# Nanobody replacements at the surface of a ribosomal-protein-alanine acetyltransferase

The target is a ribosomal-protein-alanine acetyltransferase from Candidatus Avacidaminococcus intestinavium. The site spans part of its β-sheet, a neighbouring helix and adjoining loops, and the binder is a 125-residue nanobody. All structures and binding outcomes here come from computation, and none has been measured experimentally.

Target sequence: MGKTAKEGIATRELSASDLKVVQAIGQESFHDSWAVESWLAELNSSITKYIVLEQEGIIKGFAGFWLIAGEAQVTRVAVAKDERGKGLGKMLTEALVAAAWKEGAEAVTLEVRKSNLTAQTVYAKTGFTVSGVRPNYYEDNREDAIIMWLYR

Starting nanobody: DVQLVESGGGLVQPGGSLRLSCAASGRTSSIKLMGWFRQAPGKAREFVVAITWSGGTLDAVSLEGRFTISRDNAKNTVYLQINSLRPEDTAVYYCASRSSNLLLYLVLTGGYSYWGQGTLVTVSS

The two are predicted to dock like this:
């Protein structure tokens, strides 16, 4: 079931057939590319949910969460590098939150780099609020993480 | 730069109970999930249970709910309660922490950033 505010934009469940494209997008955004074994475990679990955002049938981003104890903990939100700055991040985040509510989550939480003001702004516009900071959180540069929550 | 120290291992008779502790120090603000693993003599290390920093838990299905994880955030400590101990539970028990994304394959197979030195549990008469 697709949700669209712009022409040809829809979201749907991420499936194993999407992995080549999803891995490519992930490699553009993150240092750690998830191996096929990791993706298959994520896709075959009852506690996880992953979606893709398509525009005219072309995957432009993906996102997912772990749902444990009524809390959806976002694992990743990624938009293809050449598609950023077009509002797709907000649409993908909104779809992810809707999927969390559909799965029974009472809250959604995420971590985002202190330096990533663009993502923080997207999450704030989606209704997330800052709840705290985890000092020296990220392994690569010891950057602080901003902790954000959205309650149902 | 997280240090993990397990304690509470020892000799216990079958049917007994034991509570293991894992105290975390150093860059504890980076910890997203802590888990317990065990390795019996001659066997591969296996996942026991994990807890996220917000309190959600994941258990190994094969252990029949005899293993319960809990945490005390004020002390940066997680606990493993082991009940109805059996001889096959004899193993070195390891605490581990993961500070990166919650990736299920790695959580279950031991892709953790930091590990304790282990504490031995022996179940014998």

Residues are numbered sequentially along each chain, without an antibody numbering scheme. Replacements are always in the nanobody, and each candidate is compared with the parent sequence, meaning the best design up to that point.

## CDR2 and CDR3 against the sheet

Judged against the starting sequence, S54P with G56N confers improved predicted binding. In CDR2, Ser54 hydrogen-bonds to target Glu71 and Gln73, whereas Pro54 rests against Gln73 and Trp149. Gly56 only grazes the target, while Asn56 contacts its Ile68 and takes over the bond to Glu71. Binder Leu33 and Trp53 also gain target Trp66 and Ile147, respectively. Added nonpolar contact may explain the gain, although the replacements are not separated. Both are carried forward.

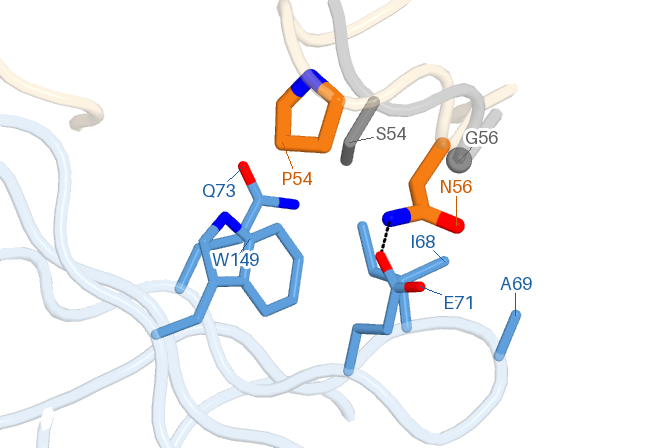
S54P and G56N near target Ile68, Glu71, Gln73 and Trp149, with old side chains gray, new ones orange and target residues blue. Only one of the repeated predictions is pictured each time, with dashes for its possible hydrogen bonds; the text goes by what most predictions agree on, which may be fewer bonds.

With V107F in CDR3, binding drops sharply, per the model. Val107 lies against target Trp66, and with phenylalanine the nanobody has no reliable placement. The larger ring may not fit the space that valine occupies, and the parent sequence is kept.

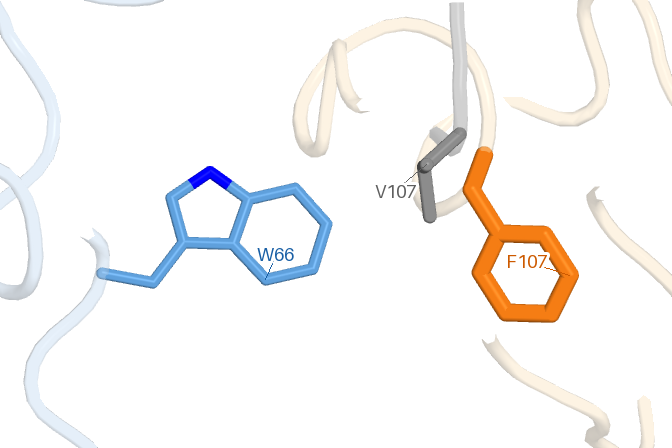
V107F beside target Trp66.

## CDR3 and CDR1 contacts

For L102I with L103P, the short version is worse predicted binding. Leu102 contacts target Trp66 and Gln73, but the β-branched Ile102 only brushes Trp34 and Trp66. Pro103 keeps the leucine's contacts with target Trp34 and Ser38 and loses Glu42. Binder Arg98 gains a salt bridge to target Asp32, which apparently does not offset the looser fit. Neither replacement is retained.

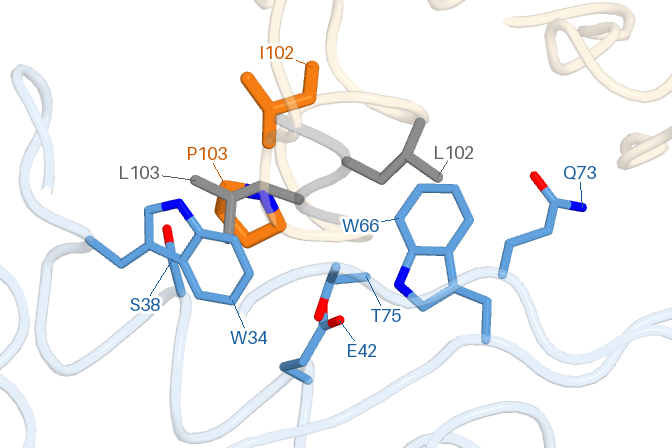
L102I and L103P with target Trp34, Ser38, Glu42, Trp66 and Gln73.

The L33V/Y105F variant's engagement with the target is expected to fade. Shortening CDR1 Leu33 to valine removes its contact with target Trp66. In CDR3, Phe105 preserves the tyrosine's contacts with Glu37 and Ser38 on the target helix and adds Ala41. The shorter side chain at 33 is a plausible cause, but loss of the tyrosine hydroxyl cannot be excluded. The pair is discarded.

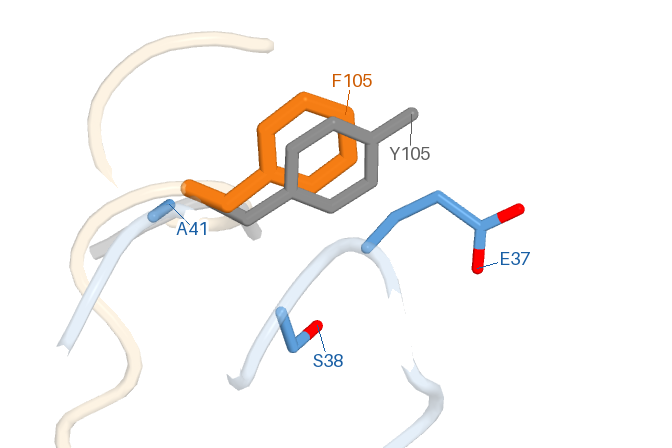
Y105F against target Glu37, Ser38 and Ala41.

For S29E with L104S, the predicted verdict is strongly unfavorable. In the parent sequence, CDR1 Ser29 hydrogen-bonds to target Arg134 and the backbone of Pro135. CDR3 Leu104 contacts target Trp66 and bonds through its backbone to Glu42. The model cannot place this candidate with confidence. Either a longer, charged residue at 29 or the loss of nonpolar bulk at 104 could be responsible, and neither is kept.

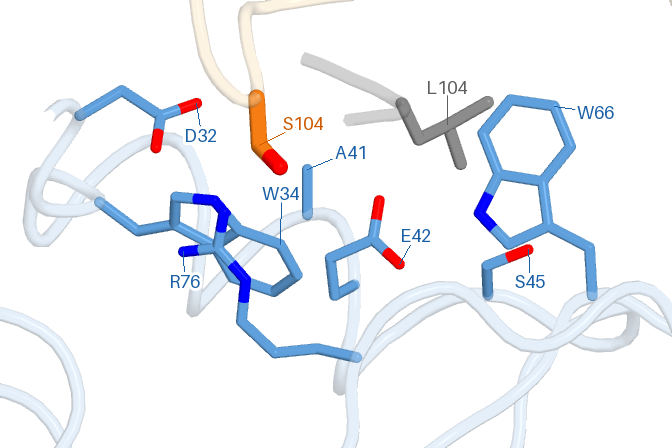
L104S, overlaid on the parent's pose, near target Glu42, Ser45 and Trp66.

Relative to the parent sequence, R27N with S29K confers diminished predicted binding. CDR1 Arg27 forms a salt bridge with target Glu139 and contacts Asn136 and Arg142, despite sharing the latter's charge. Asn27 offers only a bond to the target's Pro135 backbone. Lys29 still touches Pro135 but lacks the serine's hydrogen bonds. A weaker polar hold on this loop probably accounts for the decline, and the parent sequence stands.

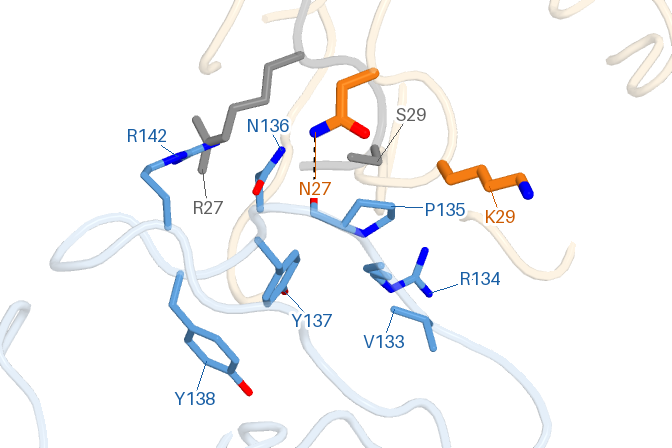
R27N and S29K along the target segment from Val133 to Tyr138, with Arg142.

## The Trp66 face and the adjacent helix

When L58F and L104V are combined, modelled binding falls steeply. CDR2 Leu58 lies against target Trp66 and Ile68, and Leu104 also meets Trp66. The candidate has no dependable binding position. Both new residues are hydrophobic, which suggests that shape matters here, though the pair does not show at which position. The leucines remain.

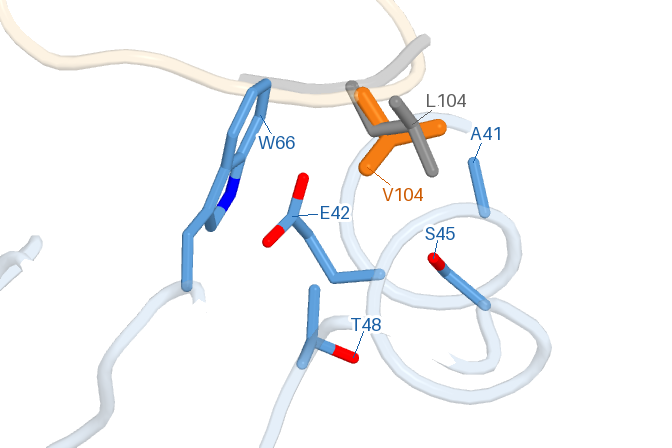
L104V among target Ala41, Glu42, Ser45, Thr48 and Trp66.

The short version for L58S alone is much worse predicted binding. A small polar serine replaces the leucine that covers target Trp66 and Ile68, and the model no longer settles on a complex. This isolated replacement suggests that the patch needs nonpolar cover from position 58, and it is not adopted.

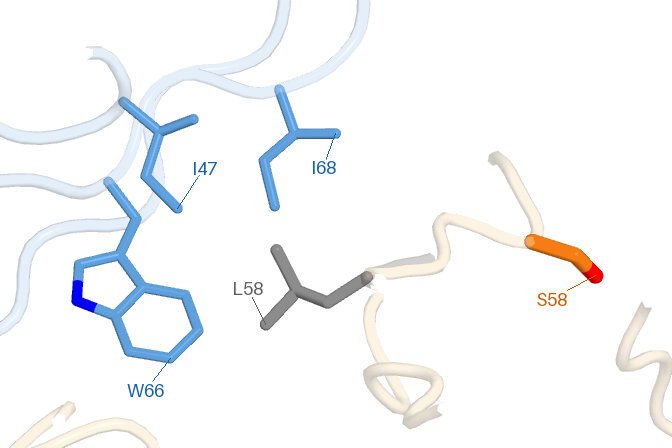
L58S, overlaid on the parent's pose, near target Ile47, Trp66 and Ile68.

Engagement by the S99V/Y105I variant is expected to weaken greatly. In CDR3, Val99 touches target Glu139 as serine does. Ile105 keeps target Ser38 and reaches Ala41 but gives up Glu37, and binder Ser30 loses target Tyr137. An aromatic ring may suit the helix surface better, but these modest changes do not explain so large a decline. The parent sequence is unchanged.

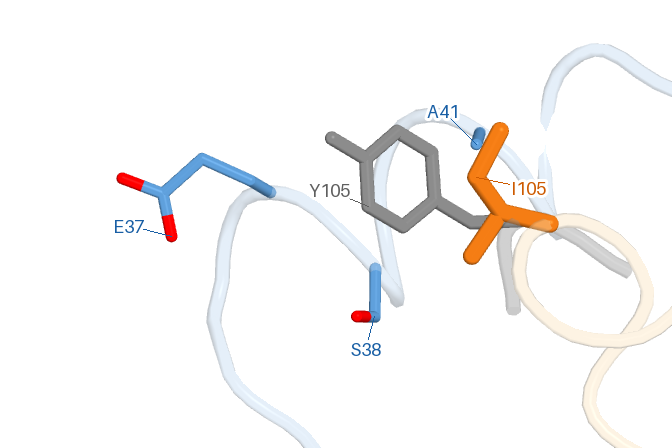
Y105I beside target Glu37, Ser38 and Ala41.

For L103P on its own, the computed verdict is strongly unfavorable. Proline again keeps target Trp34 and Ser38 while losing Glu42. Nearby, binder Asn101 trades target Asp32 and Trp34 for Thr75, and binder Leu33 leaves Trp66. Proline's short reach and constrained backbone may reshape CDR3. The contacts do not show why the earlier pairing with L102I is less costly. Leu103 stays.

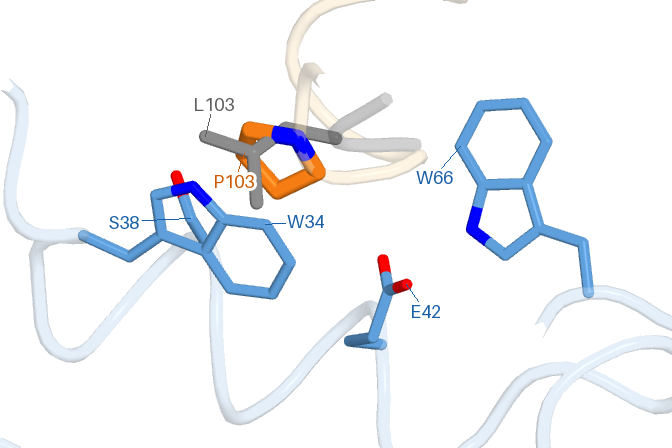
L103P with target Trp34, Ser38, Glu42 and Trp66.

## The polar margins and the leucine contacts

Compared with the parent sequence, N56G with N101D confers improved predicted binding. Restoring Gly56 gives up the asparagine's contact with target Ile68 and its bond to Glu71. In CDR3, Asn101 hydrogen-bonds to target Asp32, whereas Asp101 forms a salt bridge with Arg76 at the price of lying near the like-charged Asp32. Both touch target Trp34. Binder Thr52 gains target Trp66, and Leu103 loses Glu42. The salt bridge is a plausible benefit, but it is not isolated from the return to glycine. This candidate becomes the parent sequence.

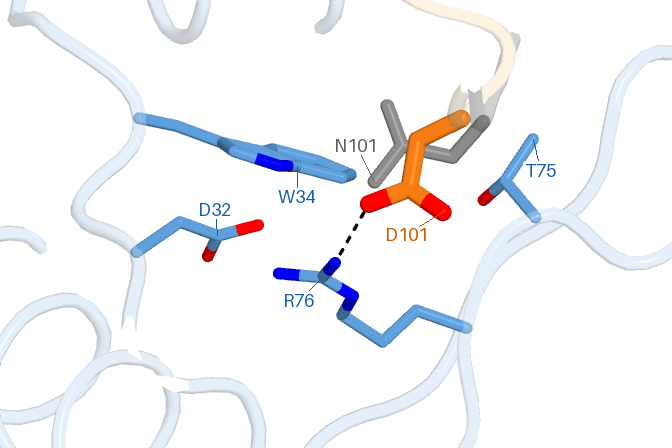
N101D among target Asp32, Trp34, Thr75 and Arg76.

With L102F and L104K, binding drops markedly, per the model. Both CDR3 leucines contact target Trp66, and the candidate lacks a credible pose. Phenylalanine may crowd this surface, or lysine may place a charge where a nonpolar group is needed. Neither is carried forward.

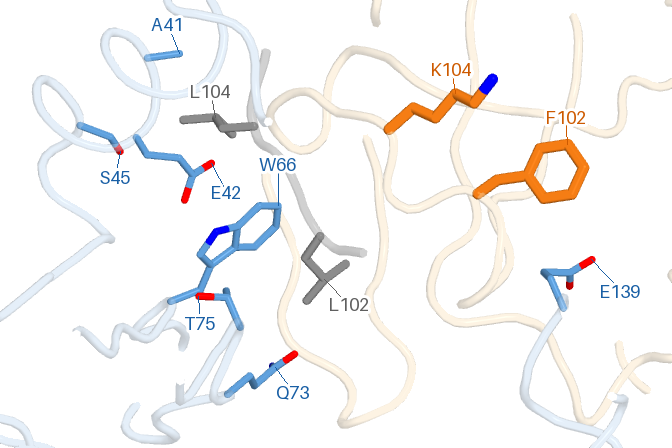
L102F and L104K, overlaid on the parent's pose, near target Glu42, Trp66 and Gln73.

In brief, G56Q is predicted to weaken binding. Where glycine only skims target Ile68 and Gln73, glutamine contacts Ile68 and hydrogen-bonds to the backbone of Ile68 and Glu71. However, binder Thr52 loses target Trp66, a contact also absent in the earlier parent with Asn56. A side chain here may shift CDR2 at a cost greater than its new bonds repay. Gly56 is retained.

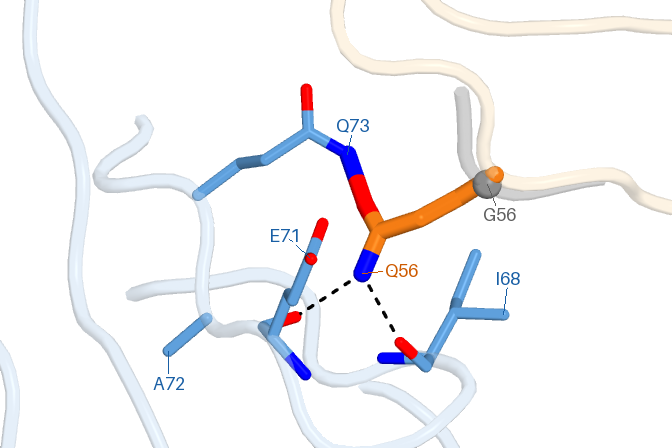
G56Q next to target Ile68, Glu71, Ala72 and Gln73.

The L58F/L103P variant's hold on the target is expected to loosen. Phe58 keeps target Ile68 but loses Trp66, and binder Leu102 also loses Trp66. Pro103 touches target Trp34 and Ser38, like the leucine it replaces. Reduced cover of Trp66 may outweigh gains elsewhere, including a hydrogen bond from binder Ser99 to target Glu139. The pair is set aside.

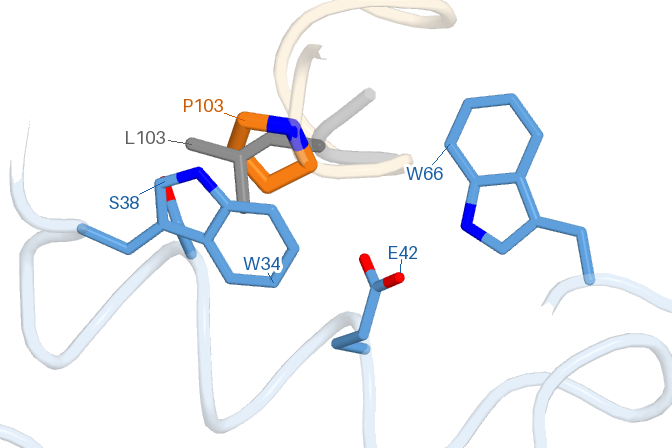
L103P near target Trp34, Ser38, Glu42 and Trp66.

## The CDR3 tip and the CDR2 edge

For L103W, the predicted verdict is favorable. Leucine contacts target Trp34 and Ser38. Tryptophan leaves Trp34 but spans Asp32, Ser38, Trp39, Glu42 and Arg76, and hydrogen-bonds to Asp32. A broad ring with an NH donor appears well suited to this partly polar surface. The backbone of binder Leu102 now bonds to target Arg76, and Pro54 reaches target Thr109. The gain comes despite losing the salt bridge of binder Asp101 and the contact of Val107 with target Trp66. L103W is carried forward.

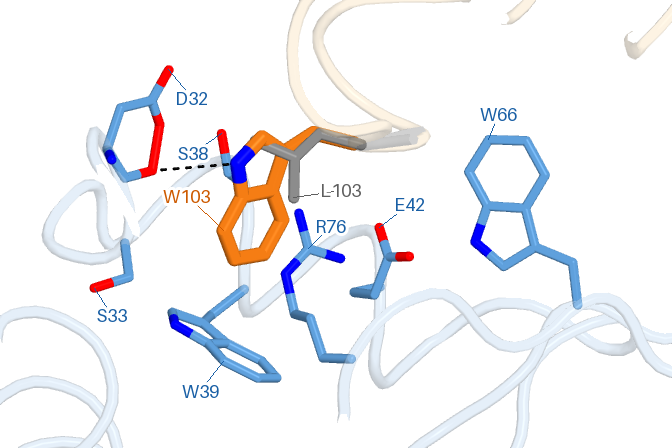
L103W among target Asp32, Ser38, Trp39, Glu42 and Arg76.

Against this parent sequence, W53A with L102Q confers greatly diminished predicted binding. CDR2 Trp53 lies against target Arg134 and Ile147, whereas alanine scarcely reaches Arg134. The backbone bonds from binder Ser29 and Ile31 to that arginine also disappear. Gln102 keeps target Trp66 but loses the backbone bond to Arg76. The tryptophan may help seat CDR1, although its effect is not isolated. Both replacements are dropped.

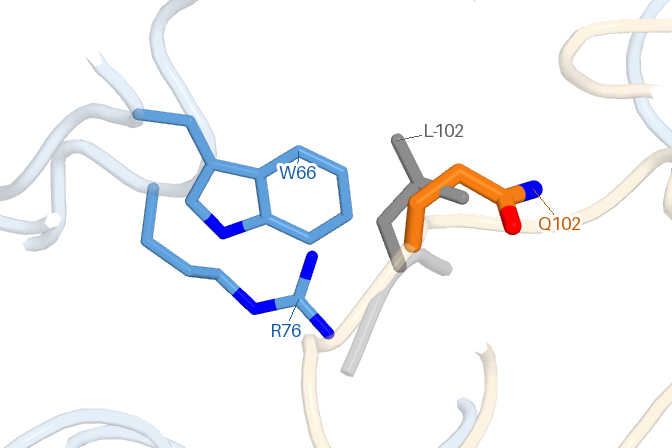
L102Q beside target Trp66 and Arg76.

With P54S and W103P, modelled binding falls heavily. Ser54 recovers hydrogen bonds to target Glu71 and Gln73 but surrenders the proline's contacts with Thr109 and Trp149. Pro103 touches only target Trp34 and Ser38, without the tryptophan's wide reach or its bond to Asp32. Binder Thr52 and Leu58 also leave target Trp66. Lost packing in both loops is the probable cause, and the parent sequence is kept.

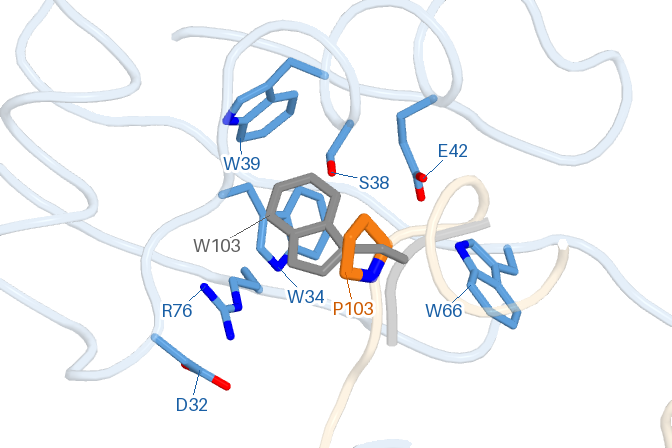
W103P with target Asp32, Trp34, Ser38, Trp39, Glu42 and Arg76.

The short version for L104F is far worse predicted binding. Leucine contacts target Trp66 and bonds through its backbone to Glu42, while phenylalanine makes only glancing contact with these residues and Trp34. Binder Tyr105 also loses target Glu37. The ring seems to unseat this stretch of CDR3, so hydrophobicity alone appears insufficient. Leu104 is retained.

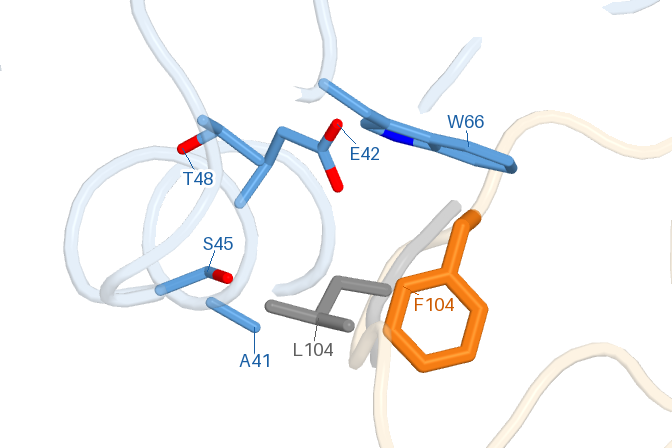
L104F among target Ala41, Glu42, Ser45, Thr48 and Trp66.

## The complete interface

The best design overall is the L103W candidate, which also carries S54P and N101D, with position 56 returned to glycine. Its predicted binding is far better than that of the starting nanobody, and its interface is modelled with confidence.

Final nanobody: DVQLVESGGGLVQPGGSLRLSCAASGRTSSIKLMGWFRQAPGKAREFVVAITWPGGTLDAVSLEGRFTISRDNAKNTVYLQINSLRPEDTAVYYCASRSSDLWLYLVLTGGYSYWGQGTLVTVSS

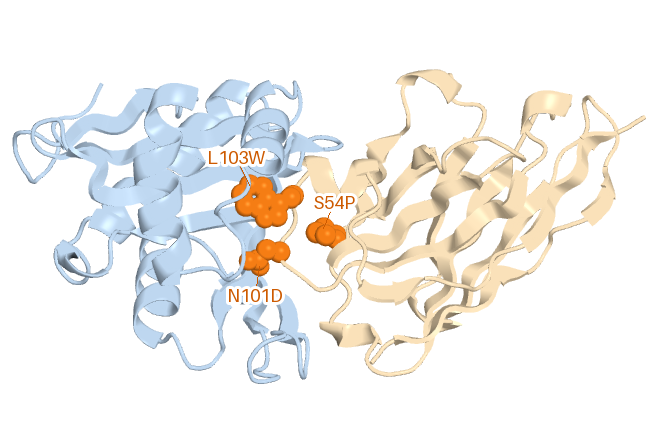
The whole final complex, with the target pale blue, the binder pale orange and side chains that differ from the start as orange spheres.

The predictions favor closely fitted nonpolar cover of target Trp66, supplied by leucines at binder positions 58, 102 and 104. At 103 they favor tryptophan, which reaches from the target helix to Arg76 and donates a hydrogen bond to Asp32. In CDR2, they favor glycine over glutamine at 56.

Support for other positions comes from combined replacements and is less direct. It points to Trp53 against target Arg134 and Ile147, Pro54 against Trp149, and Tyr105 along the helix. On the target loop from Pro135 to Arg142, it points to a positive Arg27 near Glu139 and a small, hydrogen-bonding Ser29. Asp101 is carried along, but its salt bridge is absent from the final model, so its contribution is uncertain.

The predictions argue against serine at 58, proline at 103 and phenylalanine at 104 or 107, and every candidate that replaces Leu104 fares much worse. Above all, they disfavor adding bulk or hydrogen bonds at the expense of the fit around target Trp66.